The target is methylated-DNA--[protein]-cysteine S-methyltransferase from Catenovulum.

Target sequence: MRPIAQAIIMTPIGKIAVMNTEQALTQIDLQAQSVPYQLAAANSLTSIIVEQINAYFAKEIETFELPIDVKGTQFQEKVWRALGDIPFGKCLTYGELATHIETSARAIGGACRNNPIPIVIPCHRIVAANGIGGYSGQWRLGRKVDIKRWLLKHEQSEERQSR

Starting binder: PPGVRIVYEPDGSLVVRMPASLATSAAIDEQLRVLLDNAQRRGLGGVGVAVFEEDGFVVIVAKKVPREDAEALKRRLRRIIERHARLLAQ

Predicted complex (target, then binder):
């Protein structure tokens, strides 16, 4: 049985799939080009999610105003909430967040890999002390795309647009 | 092909609506590439293109399409849909 998505969005970082109930966003898959998703009927929340994702990529919004419903361990949810507090265009290191919520950098990395709604929960804003750190690369239009690097550059690219 | 509509909206959206029977992965992907490449050429490289299903139709929505591009894009998208429809008939 093919996985189900309420929308597919072709973005500068490739195809992404959106899964939502009538009440909340539940999953974003950044690897949708490699998965044969079956489309389910969109609902009114689907349209709002698609509009905000498009607006984020168009630099029209810096924050998402969406109901979310993500399930994880109490620790994972603590990390995901803390990630949500990192502003657009800002970063923390794994160590900095680890100190803030009193855990290890390794444990934060694990929670980031299990983030069910990347972009909206901004795990891309956590970086290694010696650089960007890990995040899966993505092929798009026959090109490899470093998704995390792209998102960080996108959020910091004010040199091309006025404030 | 019957049931295909491509409309340029006053708000700058280009909307493709095609029967799901014509909406193969290859047909959708080629249209998405055309729309995204056009946005990148216009300096709108951050704008995504959405695909969803509605009432047995697959709908593709591209926002912020310049009006001067609309007719050329409509023709190009229609040719893509027609080519893929012919391949399905073989």
């Amino acid at each position: 049985m093919r996985p189900i998505a309420q929308a597919i969005i072709m973005t500068p970082i490739g195809k992404i799939a959106v899964m939502n109930t009538e009440q909340a966003l539940t999953q974003i898959d950044l690897q949708a080009q490699s998965v044969p998703y079956q489309l389910a009927a969109a609902n009114s929340l689907t349209s709002i999610i698609v509009e905000q994702i498009n607006a984020y990529f168009a630099k029209e919004i810096e924050t998402f105003e969406l109901p979310i419903d993500v399930k994880g361990t109490q620790f994972q949810e603590k990390v995901w909430r803390a990630l949500g507090d990192i502003p657009f265009g800002k970063c923390l290191t794994y160590g900095e967040l680890a100190t803030h919520i009193e855990t290890s950098a390794r444990a934060i990395g694990g929670a980031c890999r299990n983030n069910p709604i990347p972009i909206v929960i901004p795990c891309h804003r956590i970086v290694a002390a010696n650089g960007i750190g890990g995040y899966s690369g993505q092929w798009r239009l026959g090109r490899k795309v470093d998704i995390k690097r792209w998102l960080l550059k996108h959020e910091q690219s004010e040199e091309r647009q006025s404030r | 092909p019957p049931g295909v509509r491509i409309v340029y909206e006053p708000d700058g959206s280009l909307v493709v609506r095609m029967p799901a029977s014509l909406a193969t992965s290859a047909a959708i992907d080629e249209q998405l590439r055309v729309l995204l490449d056009n946005a990148q050429r216009r300096g709108l490289g951050g704008v995504g293109v959405a695909v969803f299903e509605e009432d047995g139709f697959v709908v593709i929505v591209a926002k912020k399409v310049p009006r001067e591009d609309a007719e050329a894009l409509k023709r190009r998208l229609r040719r893509i849909i027609e080519r893929h429809a012919r391949l399905l008939a073989q």

All structures here are models, and the effects on binding are estimates drawn from them, untested by experiment.

## Proline at 45

What happens with proline in place of Gly45, in a binder loop?

Result: Predicted affinity is essentially unchanged, and the starting design remains the baseline. Both residues only graze the target's Pro12, so the rigid ring adds no appreciable contact.

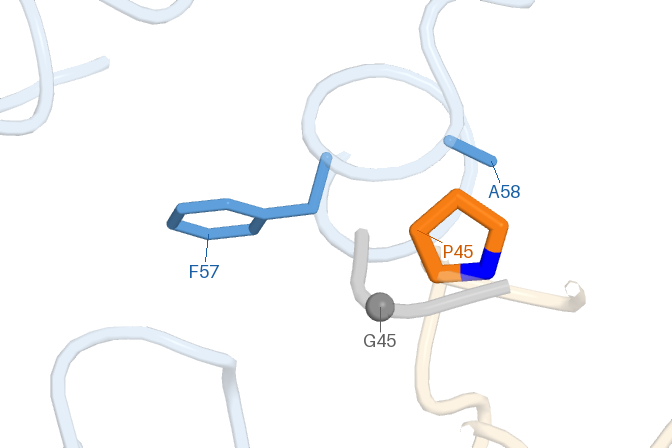
Proline in place of Gly45 near target Phe57 and Ala58, with the old side chain gray, the new one orange and target residues blue. Throughout, dashed lines are the polar contacts of just the one model drawn; a bond that most other predictions lack is treated as absent in the text.

## Leucine at 53

How does leucine fare in place of Glu53, on the binder's third strand?

Result: Predicted affinity rises sharply, and this variant becomes the baseline. Glutamate only brushed the target loop from Leu39 to Ala42. Leucine rests against Leu39, Ala40 and Ala41, and its backbone hydrogen-bonds to that of Ala42. These nonpolar side chains probably suit a hydrocarbon neighbor better than a charged one.

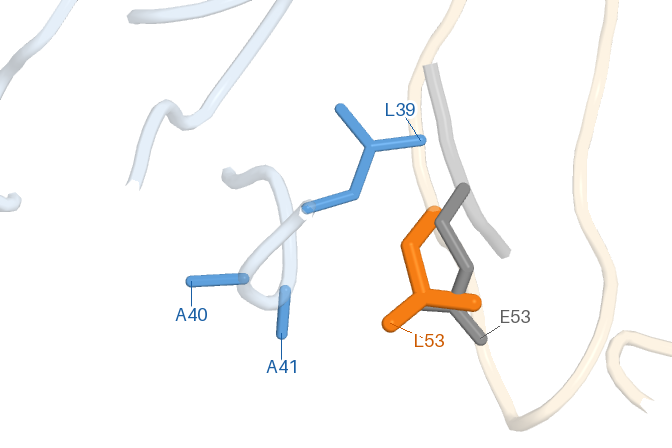
Leucine in place of Glu53, with target Leu39, Ala40 and Ala41.

## Proline at 48, threonine at 51

What if the binder takes proline in place of Gly48 and threonine in place of Val51?

Result: The calculation disfavors the pair. Loop residue 48 goes from skimming the target's Met10 and Asn54 to lying against Ile9, Thr11, Asn54 and Phe57. Strand residue 51 keeps its backbone hydrogen bond to target Ile8. The added contacts do not explain the loss, and neither change can be singled out.

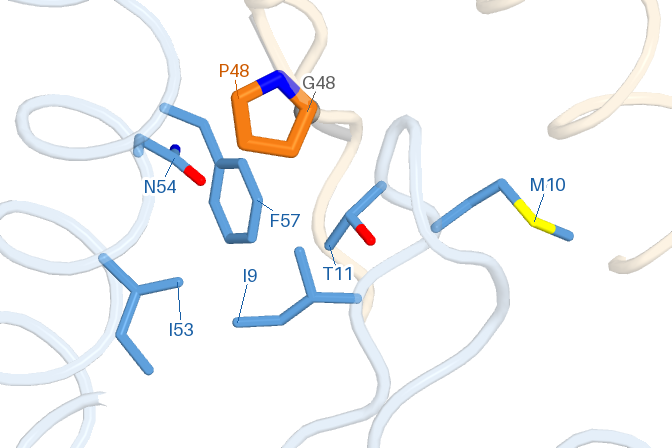
Proline in place of Gly48, with target Ile9, Thr11, Asn54 and Phe57.

## Methionine at 53

Does methionine in place of the binder's Leu53 make a difference?

Result: Predicted binding holds about level, and leucine stays. Methionine retains the contact with target Leu39 and the backbone bond to Ala42, while losing close contact with Ala40 and Ala41. A flexible nonpolar chain seems an adequate substitute.

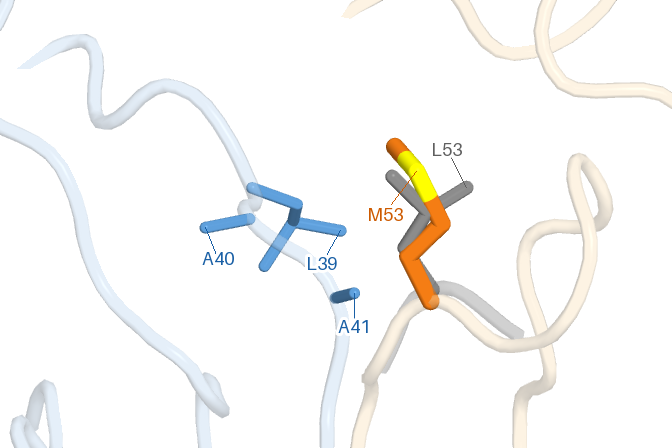
Methionine in place of Leu53, with target Leu39, Ala40 and Ala41.

## Glutamate at 52

What does glutamate do in place of Phe52, on the same binder strand?

Result: The change is predicted to weaken binding. Phenylalanine touches the target's Ala7 and Ala42, whereas glutamate reaches only Ala42. The likely cost is lost nonpolar contact, along with a charge placed beside an alanine that cannot pair with it.

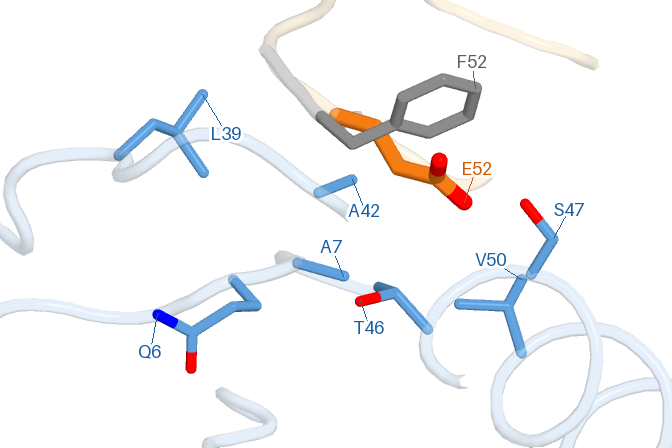
Glutamate in place of Phe52, with target residues including Ala7 and Ala42.

## Phenylalanine at 32, glutamine at 58

How does the binder respond to phenylalanine in place of Leu32 and glutamine in place of Val58?

Result: Predicted affinity falls. Residue 32, in the first helix, still leans on the target's Met10, and residue 58, on the fourth strand, still has little contact with target Leu39. These contacts leave the decline unexplained.

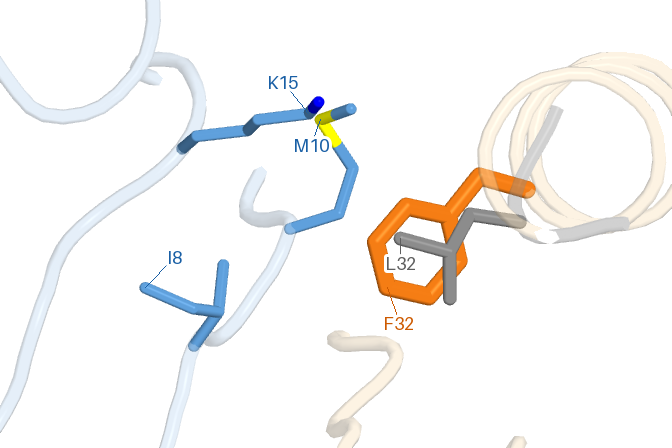
Phenylalanine in place of Leu32, with target Ile8, Met10 and Lys15.

## Phenylalanine at 53

What comes of phenylalanine in place of the binder's Leu53?

Result: The variant is disfavored by the calculation. The backbone bond to target Ala42 survives, but the ring sits against Ala41 alone, giving up Leu39 and Ala40. Since leucine and methionine both reach Leu39, that contact may matter more than bulk.

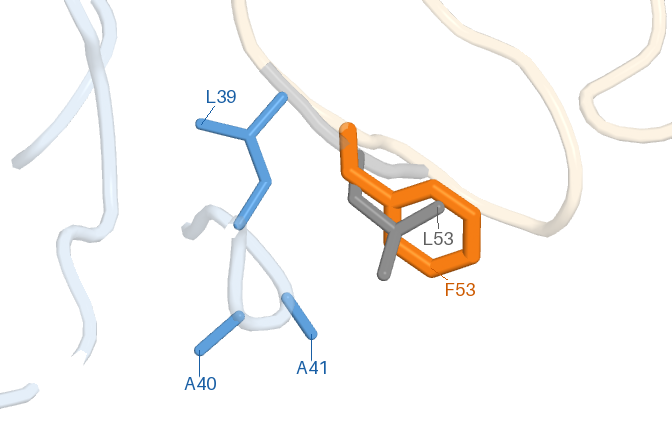
Phenylalanine in place of Leu53, with target Leu39, Ala40 and Ala41.

## Serine at 29

What is the effect of serine in place of Asp29, in the binder's first helix?

Result: Predicted affinity drops steeply. Aspartate forms a salt bridge with the target's Lys15, which neutral serine cannot do. The variant has no reliable modeled pose, suggesting that this charge pair helps position the binder.

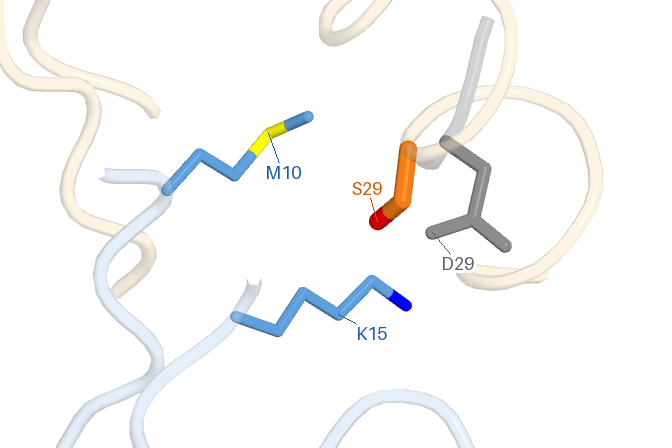
Serine in place of Asp29, with target Met10 and Lys15.

## Glycine at 51

How does glycine compare in place of the binder's Val51?

Result: It is predicted to weaken binding. The backbone hydrogen bond to target Ile8 persists, so the explanation may lie within the binder: valine's branched side chain favors a strand, while glycine tends to loosen one.

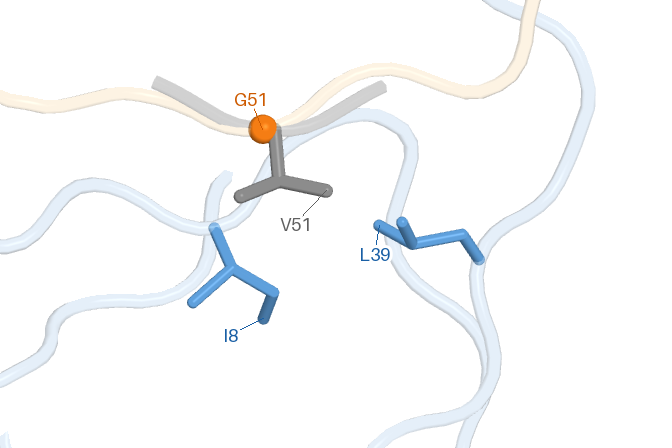
Glycine in place of Val51, with target Ile8 and Leu39.

## Tyrosine at 29, glycine at 50

What follows when the binder has tyrosine in place of Asp29 and glycine in place of Ala50?

Result: The calculation strongly disfavors this variant. In the baseline, Asp29 pairs with the target's Lys15 and Ala50 nestles against the target's Val50. With both replaced, the binder cannot be placed with confidence. Losing the charge could suffice, as serine suggests, but glycine may contribute too.

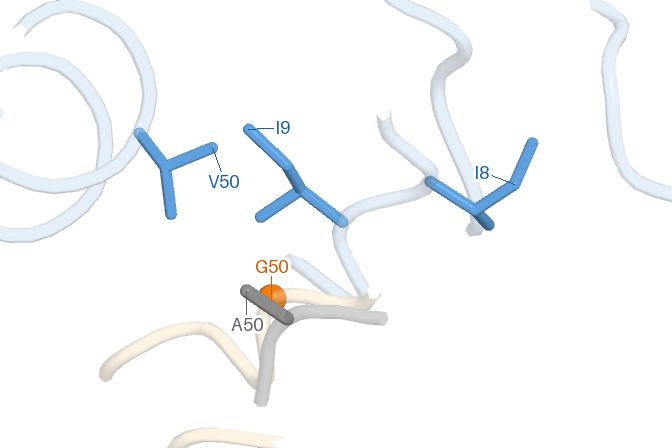
Glycine in place of Ala50, with target Ile8, Ile9 and Val50.

## Glutamate at 58

What about glutamate in place of the binder's Val58?

Result: Predicted affinity falls a long way. Valine hardly meets the target's Leu39, yet its replacement leaves the pose uncertain. So faint a contact does not account for this; the charge may instead unsettle the binder's own fold.

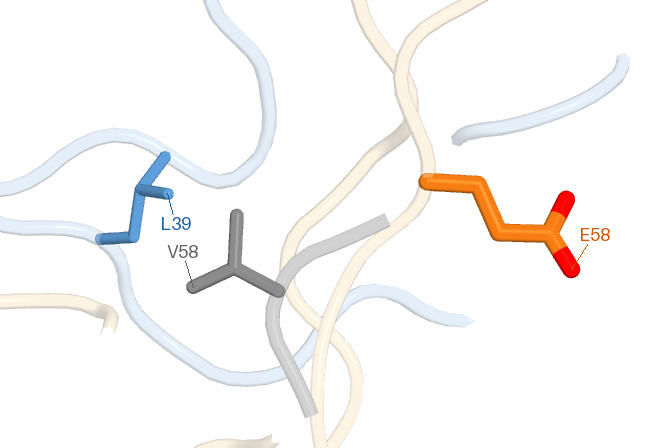
Glutamate in place of Val58 near target Leu39, with the variant laid onto the baseline's pose.

## Isoleucine at 51, asparagine at 63

How does the binder do with isoleucine in place of Val51 and asparagine in place of Lys63?

Result: Together they are predicted to weaken binding. Isoleucine keeps the backbone bond to target Ile8 and adds packing against it. Loop residue 63 trades a salt bridge with target Glu51 for a glancing contact with Asn54. The lost charge pair may outweigh the gain, though neither change is tested alone.

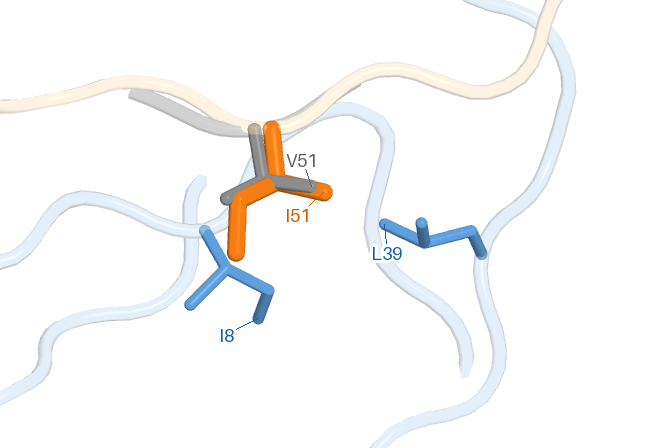
Isoleucine in place of Val51, with target Ile8 and Leu39.

## Leucine at 50, isoleucine at 52

What happens on the binder's third strand with leucine in place of Ala50 and isoleucine in place of Phe52?

Result: Predicted affinity declines. Residue 50 still meets the target's Val50, and residue 52 its Ala7 and Ala42. With the same partners as before, a poorer fit is possible, but the contacts reveal no cause.

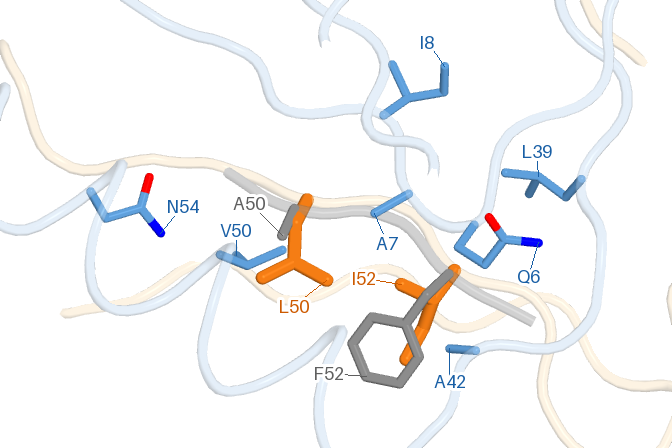
Leucine in place of Ala50 and isoleucine in place of Phe52, with target residues including Ala7, Ala42 and Val50.

## Phenylalanine at 36

What does the binder's first helix make of phenylalanine in place of Leu36?

Result: The change is predicted to strengthen binding greatly, and it joins Leu53 in the baseline. Leucine lay against the target's Met10, while the ring extends over Thr11 and Pro12 as well. Aromatic rings often pack well against methionine and proline, which plausibly explains the gain.

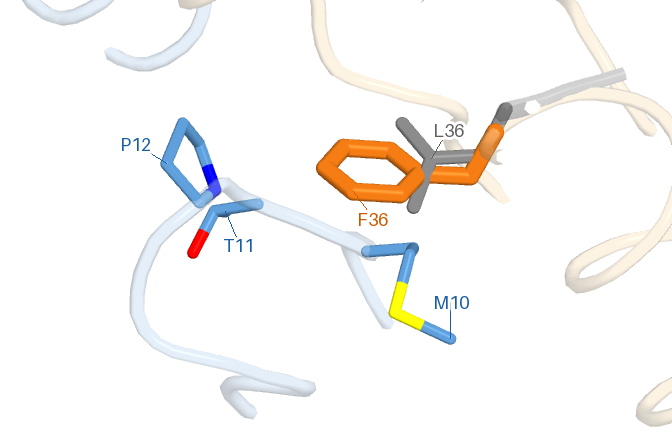
Phenylalanine in place of Leu36, with target Met10, Thr11 and Pro12.

## Asparagine at 48, methionine at 52

What if the binder carries asparagine in place of Gly48 and methionine in place of Phe52?

Result: The calculation favors the pair, and both enter the baseline. Where glycine made only light contact, asparagine settles against the target's Ile9, Thr11, Asn54 and Phe57. It also hydrogen-bonds to Asn54, which proline did not. Methionine spans target Ala7, Ala42 and Thr46, whereas phenylalanine in the preceding baseline lay against just Ala42. Either change or both could be responsible.

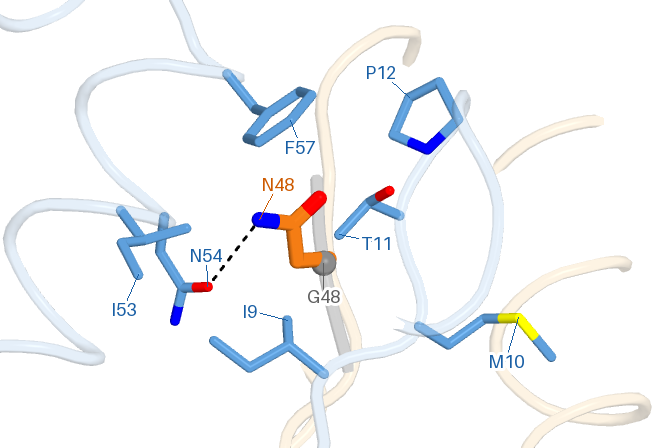
Asparagine in place of Gly48, with target Ile9, Thr11, Asn54 and Phe57.

## Glycine at 50, phenylalanine at 53

How does the binder fare with glycine in place of Ala50 and phenylalanine in place of Leu53?

Result: Predicted affinity plunges, and the baseline stands. In it, Ala50 lightly touches the target's Ile8, Ile9 and Val50, while Leu53 holds the loop from Leu39 to Ala42. The variant yields no trustworthy pose. Phenylalanine was already unfavorable alone in an earlier baseline, and glycine may compound that by loosening the strand.

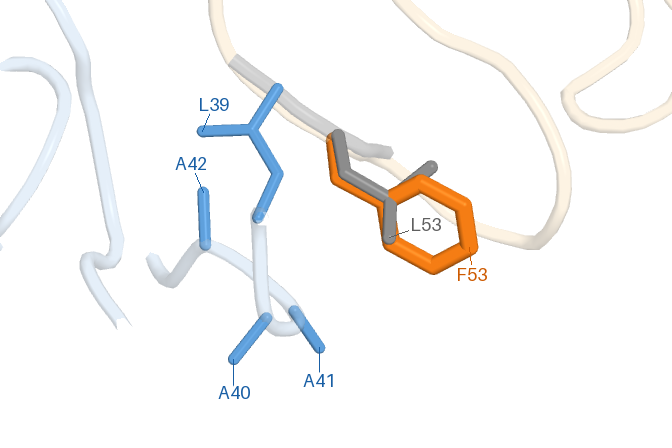
Phenylalanine in place of Leu53, with target Leu39, Ala40, Ala41 and Ala42.

## What the target wants

The best design carries Phe36, Asn48, Met52 and Leu53. Its modeled interface is confident, and its predicted affinity is far above the start's.

Final binder: PPGVRIVYEPDGSLVVRMPASLATSAAIDEQLRVLFDNAQRRGLGGVNVAVMLEDGFVVIVAKKVPREDAEALKRRLRRIIERHARLLAQ

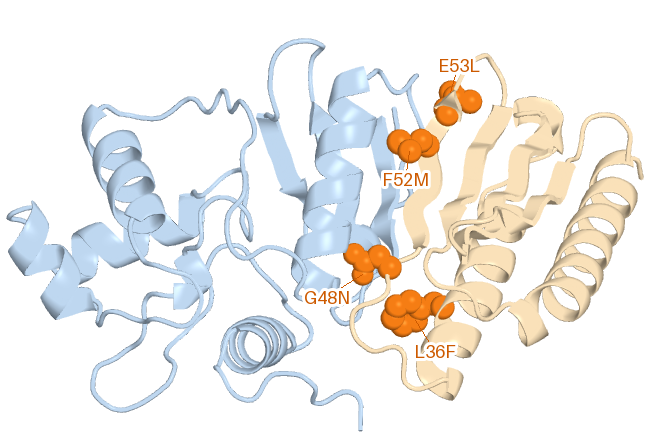
The final complex, with the target pale blue, the binder pale orange and side chains that differ from the start as orange spheres.

The predictions favor a binder strand whose backbone pairs with the target: Val49 with target Met10, Val51 with Ile8, and Leu53 with Ala42. Beyond the strand, binder Gly46 makes a backbone bond to target Ala58, and binder Lys64 forms a salt bridge with Glu60.

The clearest predicted gains come from leucine at binder position 53, against target Leu39, and an aromatic ring at 36, covering target Met10 to Pro12 beside the binder's Leu32. Methionine serves about equally at 53. Polar asparagine at 48 and flexible, nonpolar methionine at 52 are favored as a pair. The calculation also favors keeping the negative charge at 29, opposite target Lys15.

It disfavors glutamate at binder positions 52, 53 and 58, phenylalanine at 53 and glycine at 51. Glycine at 50 and the loss of Lys63 also warrant caution, although each appears only alongside another change.